An arginine on an exposed strand made a good place to start. It belonged to a minor tail protein, the kind of protein found at the tail of a bacteriophage, and two neighbouring stretches of our binder met it at once. The target chain, possibly one domain of a larger protein, read: MALDGGPQLHVRERVFLRVNVFSDTPDRAMSLARRVEAVLADGVDGDPVVFCRRSTGPDLLVDGARFDVYSLFELICRPVESE

The binder was a nanobody, numbered here straight along its chain rather than by an antibody scheme. The starting design, our first incumbent, read: QVQLVESGGGLVQPGGSLRLSCAASGSISDIHLIGWYRQAPGKQRELVAHILSDGRTGYADSVKGRFTISRDNAKNTVYLQMNSLKPEDTAVYYCNEQAYLELDGGLITISADYSWGQGTQVTVSS

That arginine was the target's R18. The binder's S111 paired with it backbone to backbone, and the binder's D113 formed a salt bridge with it. Both sat in the third loop, CDR3, which ran antiparallel to the target's strand: L107 paired with F22, T109 with N20, S111 with R18 and D113 with F16. Between those pairings, I108 and I110 buried their side chains against V21, V36, L17 and V19. At the start of the loop, L103 and D104 faced the target's helix, with its L32, R28 and R35. Every structure and every outcome in this talk was computed by a model; nothing was measured at the bench.

## Mutant 1: Y114N

Introducing Y114N into the binder was predicted to leave its affinity for the target about the same, so the incumbent stayed. Y114, near the end of CDR3, had rested its ring on the target's V15. The asparagine, smaller and polar, kept no steady contact there. The tyrosine's touch on V15 was probably worth little.

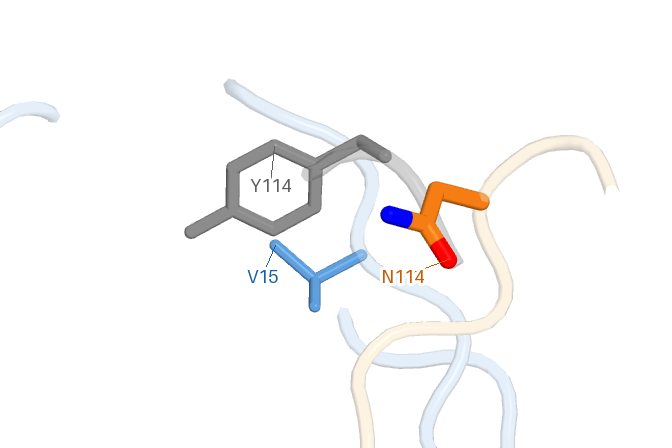
Y114N in close-up beside the target's V15, with the old side chain in gray, the new one in orange and the target residue in blue. The close-ups each come from a single predicted structure, whose polar contacts are dashed; only those that persist from model to model count as bonds in the text.

## Mutant 2: D104A

Relative to the incumbent, D104A made the binder a poorer predicted binder of the target, and it was dropped. D104 had formed a salt bridge with R35 on the target's helix, while its backbone hydrogen-bonded to R28. The model could not place the alanine with confidence. The likely loss was the negative charge, which alanine cannot supply.

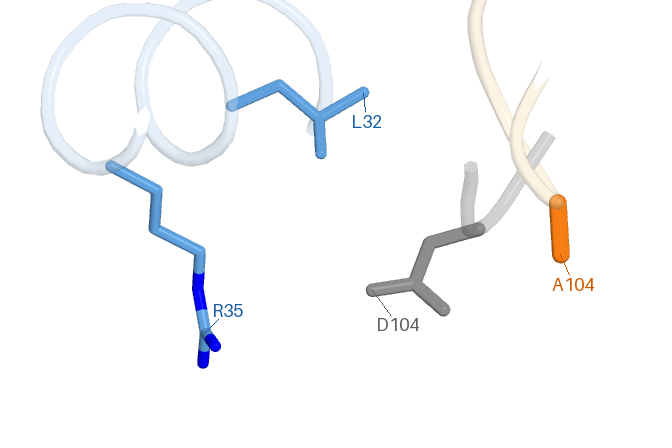
D104A in close-up, with the target's L32 and R35.

## Mutant 3: D104Y

We looked at D104Y next, and the predicted call was reduced binding; the incumbent held. The same aspartate, with its R35 salt bridge and backbone bond to R28, gave way to a large aromatic ring whose position stayed uncertain. Tyrosine offered size but no negative charge for the arginines, which probably mattered more.

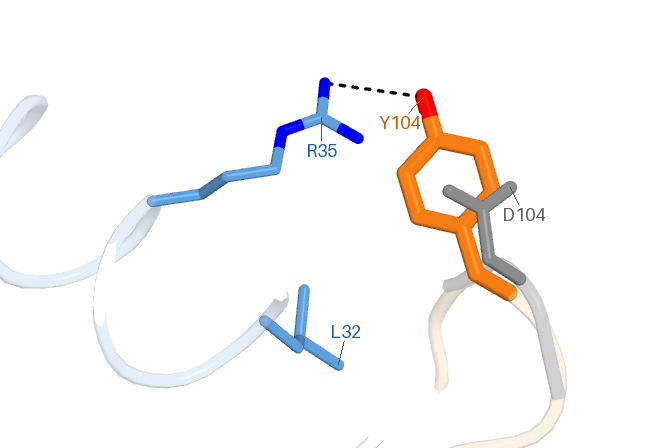
D104Y in close-up, with the target's L32 and R35.

## Mutant 4: A112G

The A112G variant, modelled in complex with the target, was seemingly no different as a binder, and the incumbent was kept. A112 lay between the pairing residues S111 and D113, and only grazed the target's V15, F16 and L17. The glycine was not confidently placed. The substitution removed just a methyl group, so there was perhaps little contact to lose.

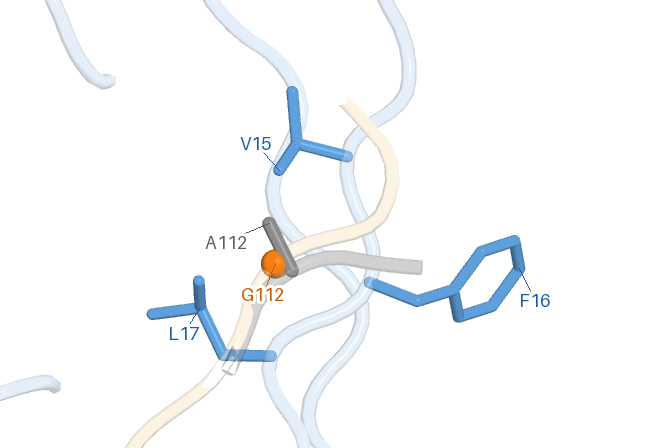
A112G in close-up, with the target's V15, F16 and L17.

## Mutant 5: G105I

Introducing G105I into the binder lowered its predicted affinity for the target, so the incumbent went on unchanged. G105 sat just after D104, brushing the target's F22, S23 and R28. The model gave no trustworthy position for the isoleucine. A bulky side chain probably fitted poorly where glycine had none.

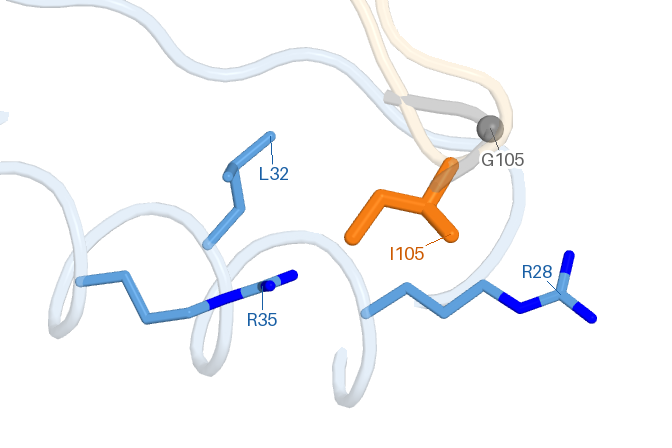
G105I in close-up, with the target's R28, L32 and R35.

## Mutant 6: S111R

Relative to the incumbent, S111R made a poorer binder by prediction, and it was not carried forward. S111 had paired through its backbone with the target's R18. With arginine there, the model was unsure of the residue's placement. Putting a second positive charge beside R18 may have contributed through repulsion.

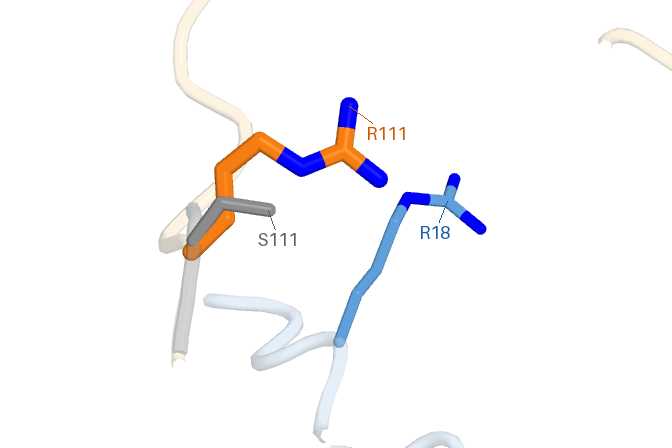
S111R in close-up, with the target's R18.

## Mutant 7: D104L

Back at the aspartate, we looked at D104L, and the predicted call was again reduced binding. The incumbent kept D104, with its salt bridge to R35 and backbone bond to R28. Leucine was not reliably positioned. It could have offered a greasy surface to L32 nearby, but no charge to R35, and the missing charge is the simplest explanation.

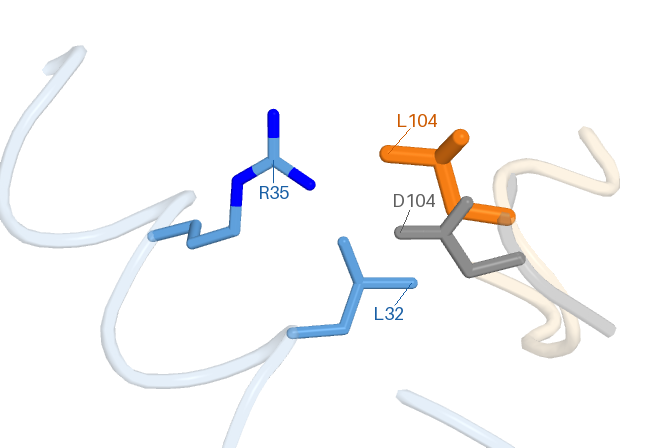
D104L in close-up, with the target's L32 and R35.

## Mutant 8: G106L

The G106L variant, modelled in complex with the target, was seemingly a weaker binder, and the incumbent stood. G106 was the second glycine of the pair after D104, skimming the target's F22, S23, R28 and L32. The leucine's placement could not be trusted. As with G105I, added bulk in a tight spot was the likely trouble.

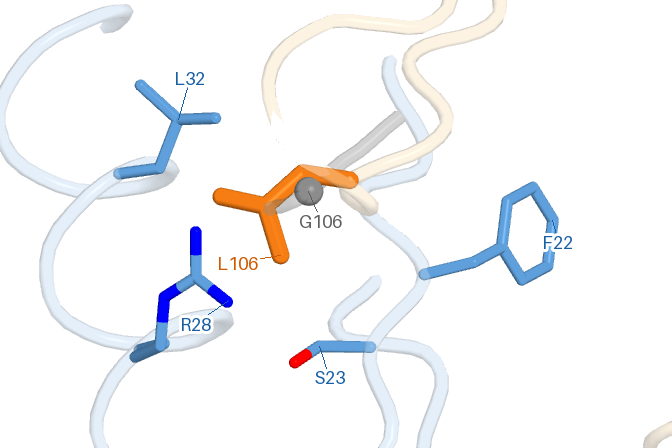
G106L in close-up, with the target's F22, S23, R28 and L32.

## Mutant 9: S111K

Introducing S111K into the binder lowered its predicted affinity for the target, and the substitution was discarded. The serine's backbone pairing with R18 was the contact at stake, and the model did not settle on a position for the lysine. Lysine, like arginine, brought a positive charge towards R18, which may again have been unwelcome.

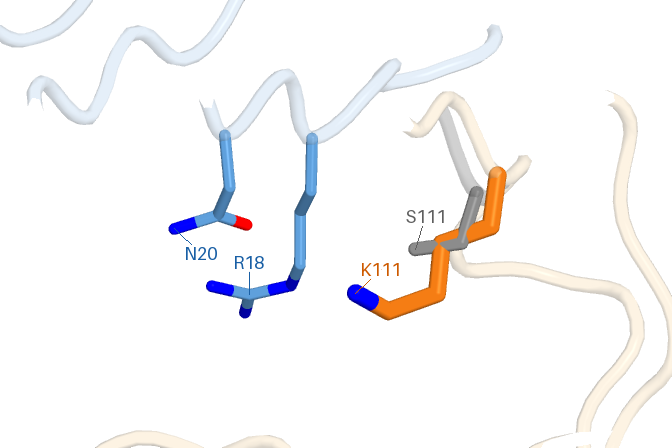
S111K in close-up, with the target's R18 and N20.

## Mutant 10: G58D

Relative to the incumbent, G58D made the binder a far better predicted binder of the target, and it became the new incumbent. G58, in the second loop, CDR2, had no steady contact with the target. The aspartate formed a salt bridge with the target's R66, a plain match of opposite charges. Neighbours gained too: L47 settled against F22, while D61 hydrogen-bonded through its backbone to D63 and through its side chain to the backbone of A65.

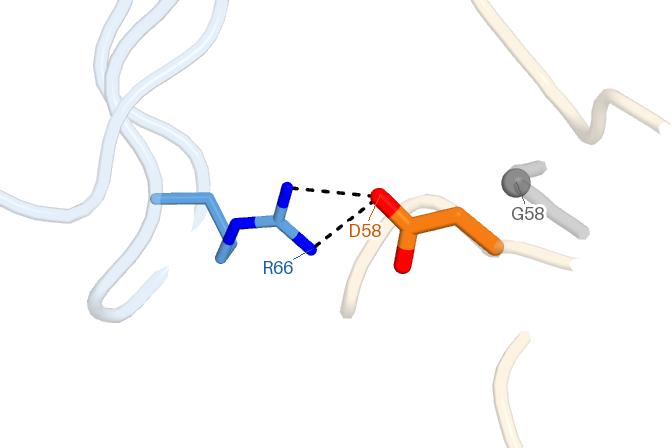
G58D in close-up, with the target's R66.

## Mutant 11: S111Q

We looked at S111Q on the new incumbent, and the predicted call was a large drop in binding; it went no further. Glutamine kept the backbone pairing with R18. What disappeared was elsewhere: D61's side-chain hydrogen bond to the backbone of A65. Glutamine carries no charge, so repulsion cannot be the whole story at 111. Its greater size may have been a burden.

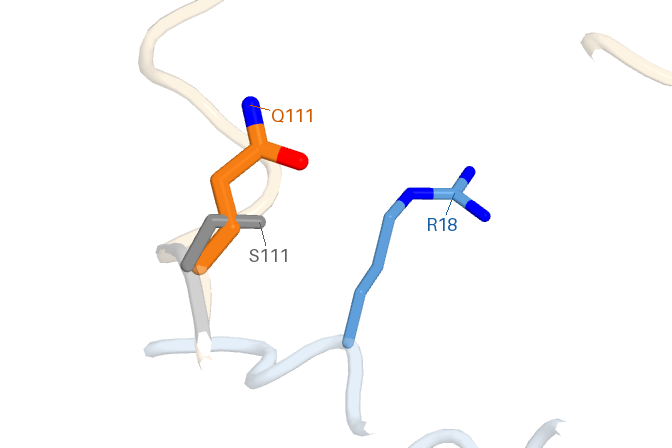
S111Q in close-up, with the target's R18.

## Mutant 12: L103V

The L103V variant, modelled in complex with the target, was seemingly a far weaker binder, and the incumbent remained. L103 sat against L32 on the target's helix, and the shorter valine still did. The only listed loss was D61's side-chain bond to the backbone of A65. That seemed too little to explain so large a fall.

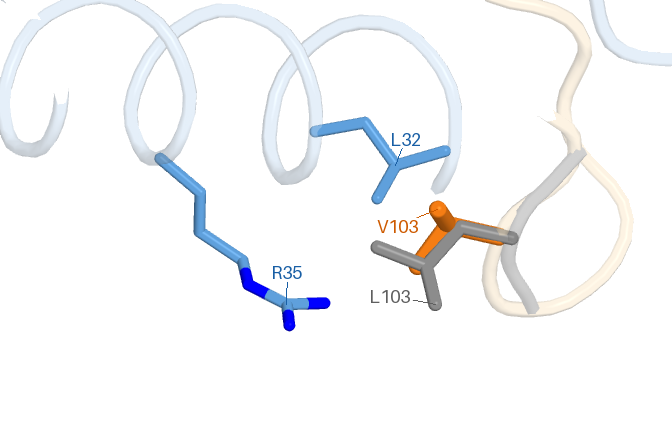
L103V in close-up, with the target's L32 and R35.

## Mutant 13: S111G

Introducing S111G into the binder lowered its predicted affinity for the target, so serine stayed in the incumbent. The glycine held the backbone pairing with R18, but once more D61's side chain lost its bond to the backbone of A65. Size could not be blamed this time. Serine's small polar side chain may itself have helped, though no contact showed how.

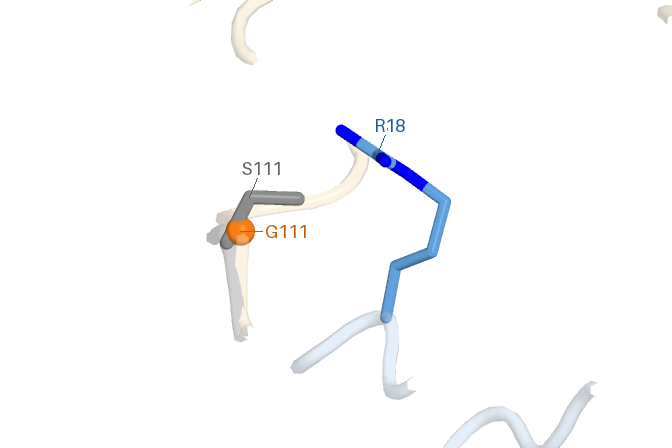
S111G in close-up, with the target's R18.

## Mutant 14: G105V

Relative to the incumbent, G105V made a far poorer binder by prediction, and it was set aside. The glycine had only skimmed F22, S23 and R28, and the valine could not be placed confidently. Like isoleucine before it, valine put a branched side chain where there had been none, and crowding was again the likely reason.

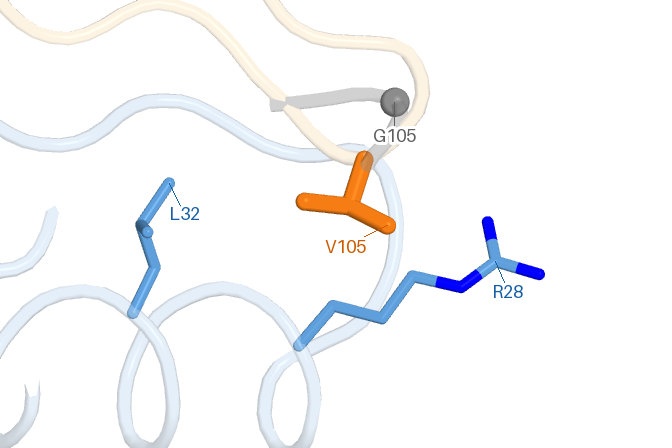
G105V in close-up, with the target's R28 and L32.

## Mutant 15: L103R

We looked at L103R, and the predicted call was essentially no change in binding, so the incumbent was retained. The leucine's contact with L32 thinned to a light touch under the longer, charged arginine. Losing most of that greasy contact apparently cost little, which made the steep fall with L103V harder still to pin on L32.

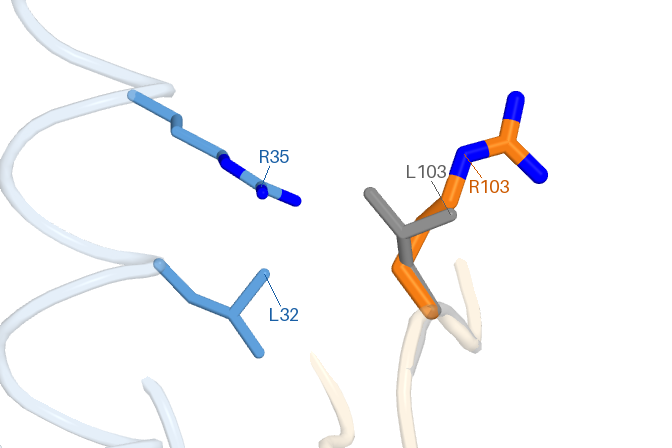
L103R in close-up, with the target's L32 and R35.

## Mutant 16: L107R

The L107R variant, modelled in complex with the target, was seemingly a stronger binder, and it replaced the incumbent. L107 had paired backbone to backbone with F22 and lain against its ring; the arginine did both as well. H50, in CDR2, now also rested on F22. Arginine's long side chain can cover an aromatic ring much as leucine does, and the extra contact from H50 may account for some of the gain.

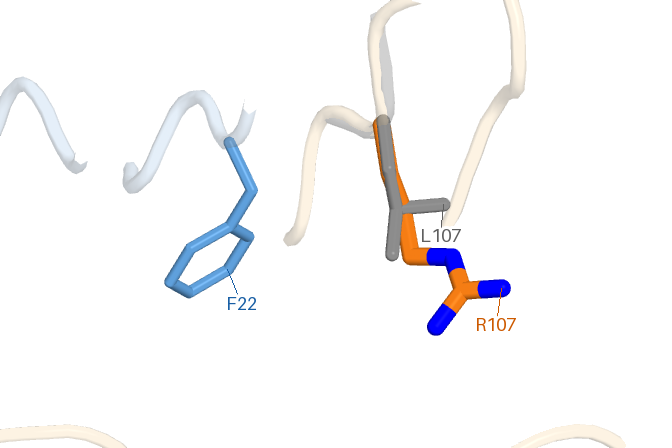
L107R in close-up, with the target's F22.

## Mutant 17: Y114N

Introducing Y114N into the binder again, now with G58D and L107R in place, was predicted to keep its affinity for the target about level. The incumbent kept its tyrosine. As before, the asparagine gave up the contact with V15, although D113 now reached L72 of the target. The small effect in both backgrounds suggested that V15 contributed little through this position.

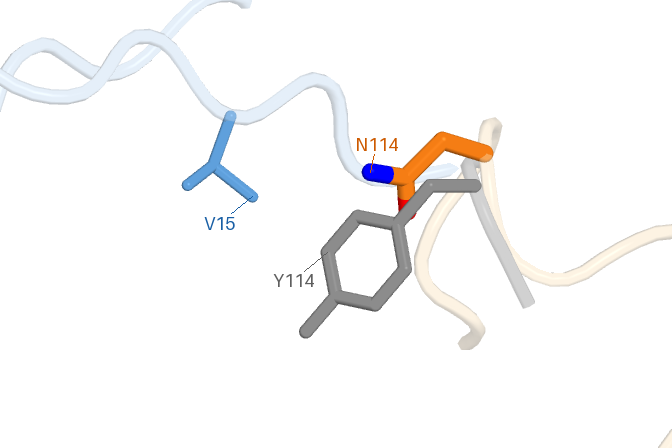
Y114N on the later background in close-up, with the target's V15.

## Mutant 18: D113W

Relative to the incumbent, D113W made the binder a far poorer predicted binder of the target, and it was rejected. D113 had done three things: paired its backbone with F16, lain against F16's side chain, and formed a salt bridge with R18. The model had no firm position for the tryptophan. A bulky, uncharged ring could not replace the aspartate's charge, the likeliest reason for the fall.

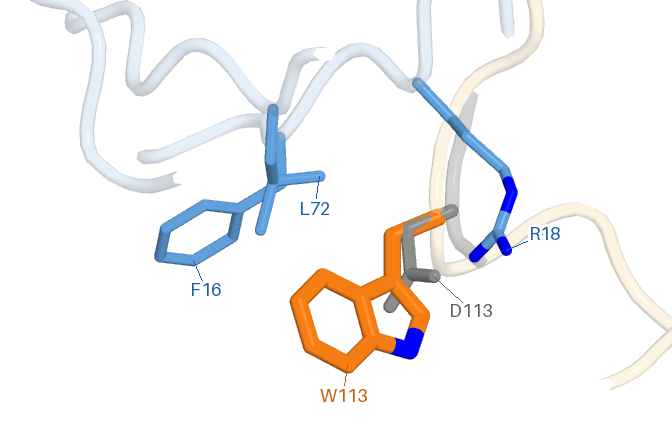
D113W in close-up, with the target's F16, R18 and L72.

## Mutant 19: L103V

We looked at L103V a second time, on the incumbent with L107R, and the predicted call was no real change in binding; leucine stayed. Valine now only grazed L32. The same substitution had seemed very harmful before L107R was present, and the contacts did not explain the difference.

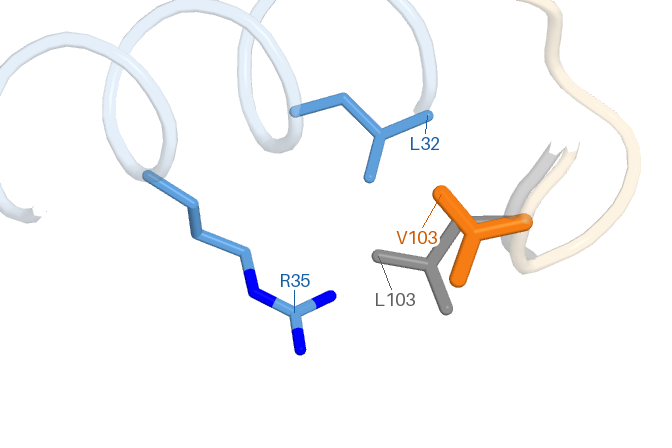
L103V on the later background in close-up, with the target's L32 and R35.

## The design we ended with

The last incumbent was the best overall, predicted to bind far better than the starting design. It carried two substitutions, G58D and L107R: QVQLVESGGGLVQPGGSLRLSCAASGSISDIHLIGWYRQAPGKQRELVAHILSDGRTDYADSVKGRFTISRDNAKNTVYLQMNSLKPEDTAVYYCNEQAYLELDGGRITISADYSWGQGTQVTVSS

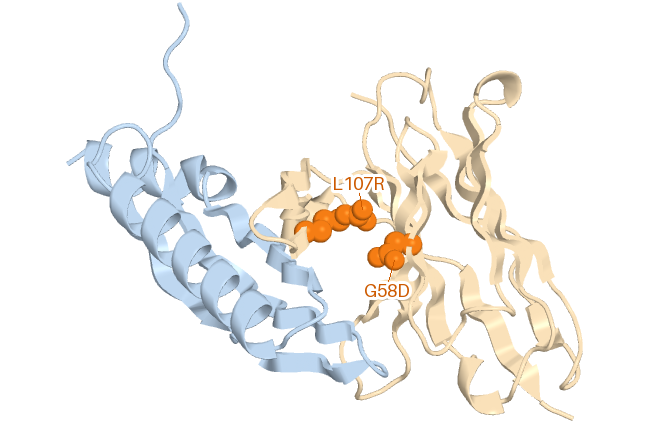
The whole final complex, with the target in pale blue, the binder in pale orange and the side chains that differ from the start as orange spheres.

## What this target wanted

The predictions favored a CDR3 strand laid along the target's own strand, paired by backbone from F22 down to F16, with greasy side chains at 108 and 110 facing V21, V36, L17 and V19. Those two isoleucines were never varied, so their importance is inferred from contacts alone.

Around that strand, the target presented arginines, and the predictions favored acids to meet them: D104 for R35, D113 for R18 and D58 for R66. Alanine, tyrosine and leucine all did worse at 104, and tryptophan did much worse at 113. The aspartate at 58 brought the largest gain, though its neighbours' new contacts may share the credit.

F22 wanted cover. Arginine at 107 was predicted to do better than leucine, but no other residue was tried there.

Position 111 favored a small, polar serine. Arginine, lysine, glutamine and glycine all fell short, so neither charge nor size alone explains it. The glycines at 105 and 106 were best left bare: every bulky greasy side chain tried there was predicted to hurt.

Positions 112 and 114 looked forgiving in the few changes tested. Position 103 remained unsettled: arginine was tolerated, while valine looked very harmful in one background and harmless in the next. For a next binder, the predictions favor keeping the acids opposite the arginines, keeping the glycines, and avoiding bulk or positive charge beside R18.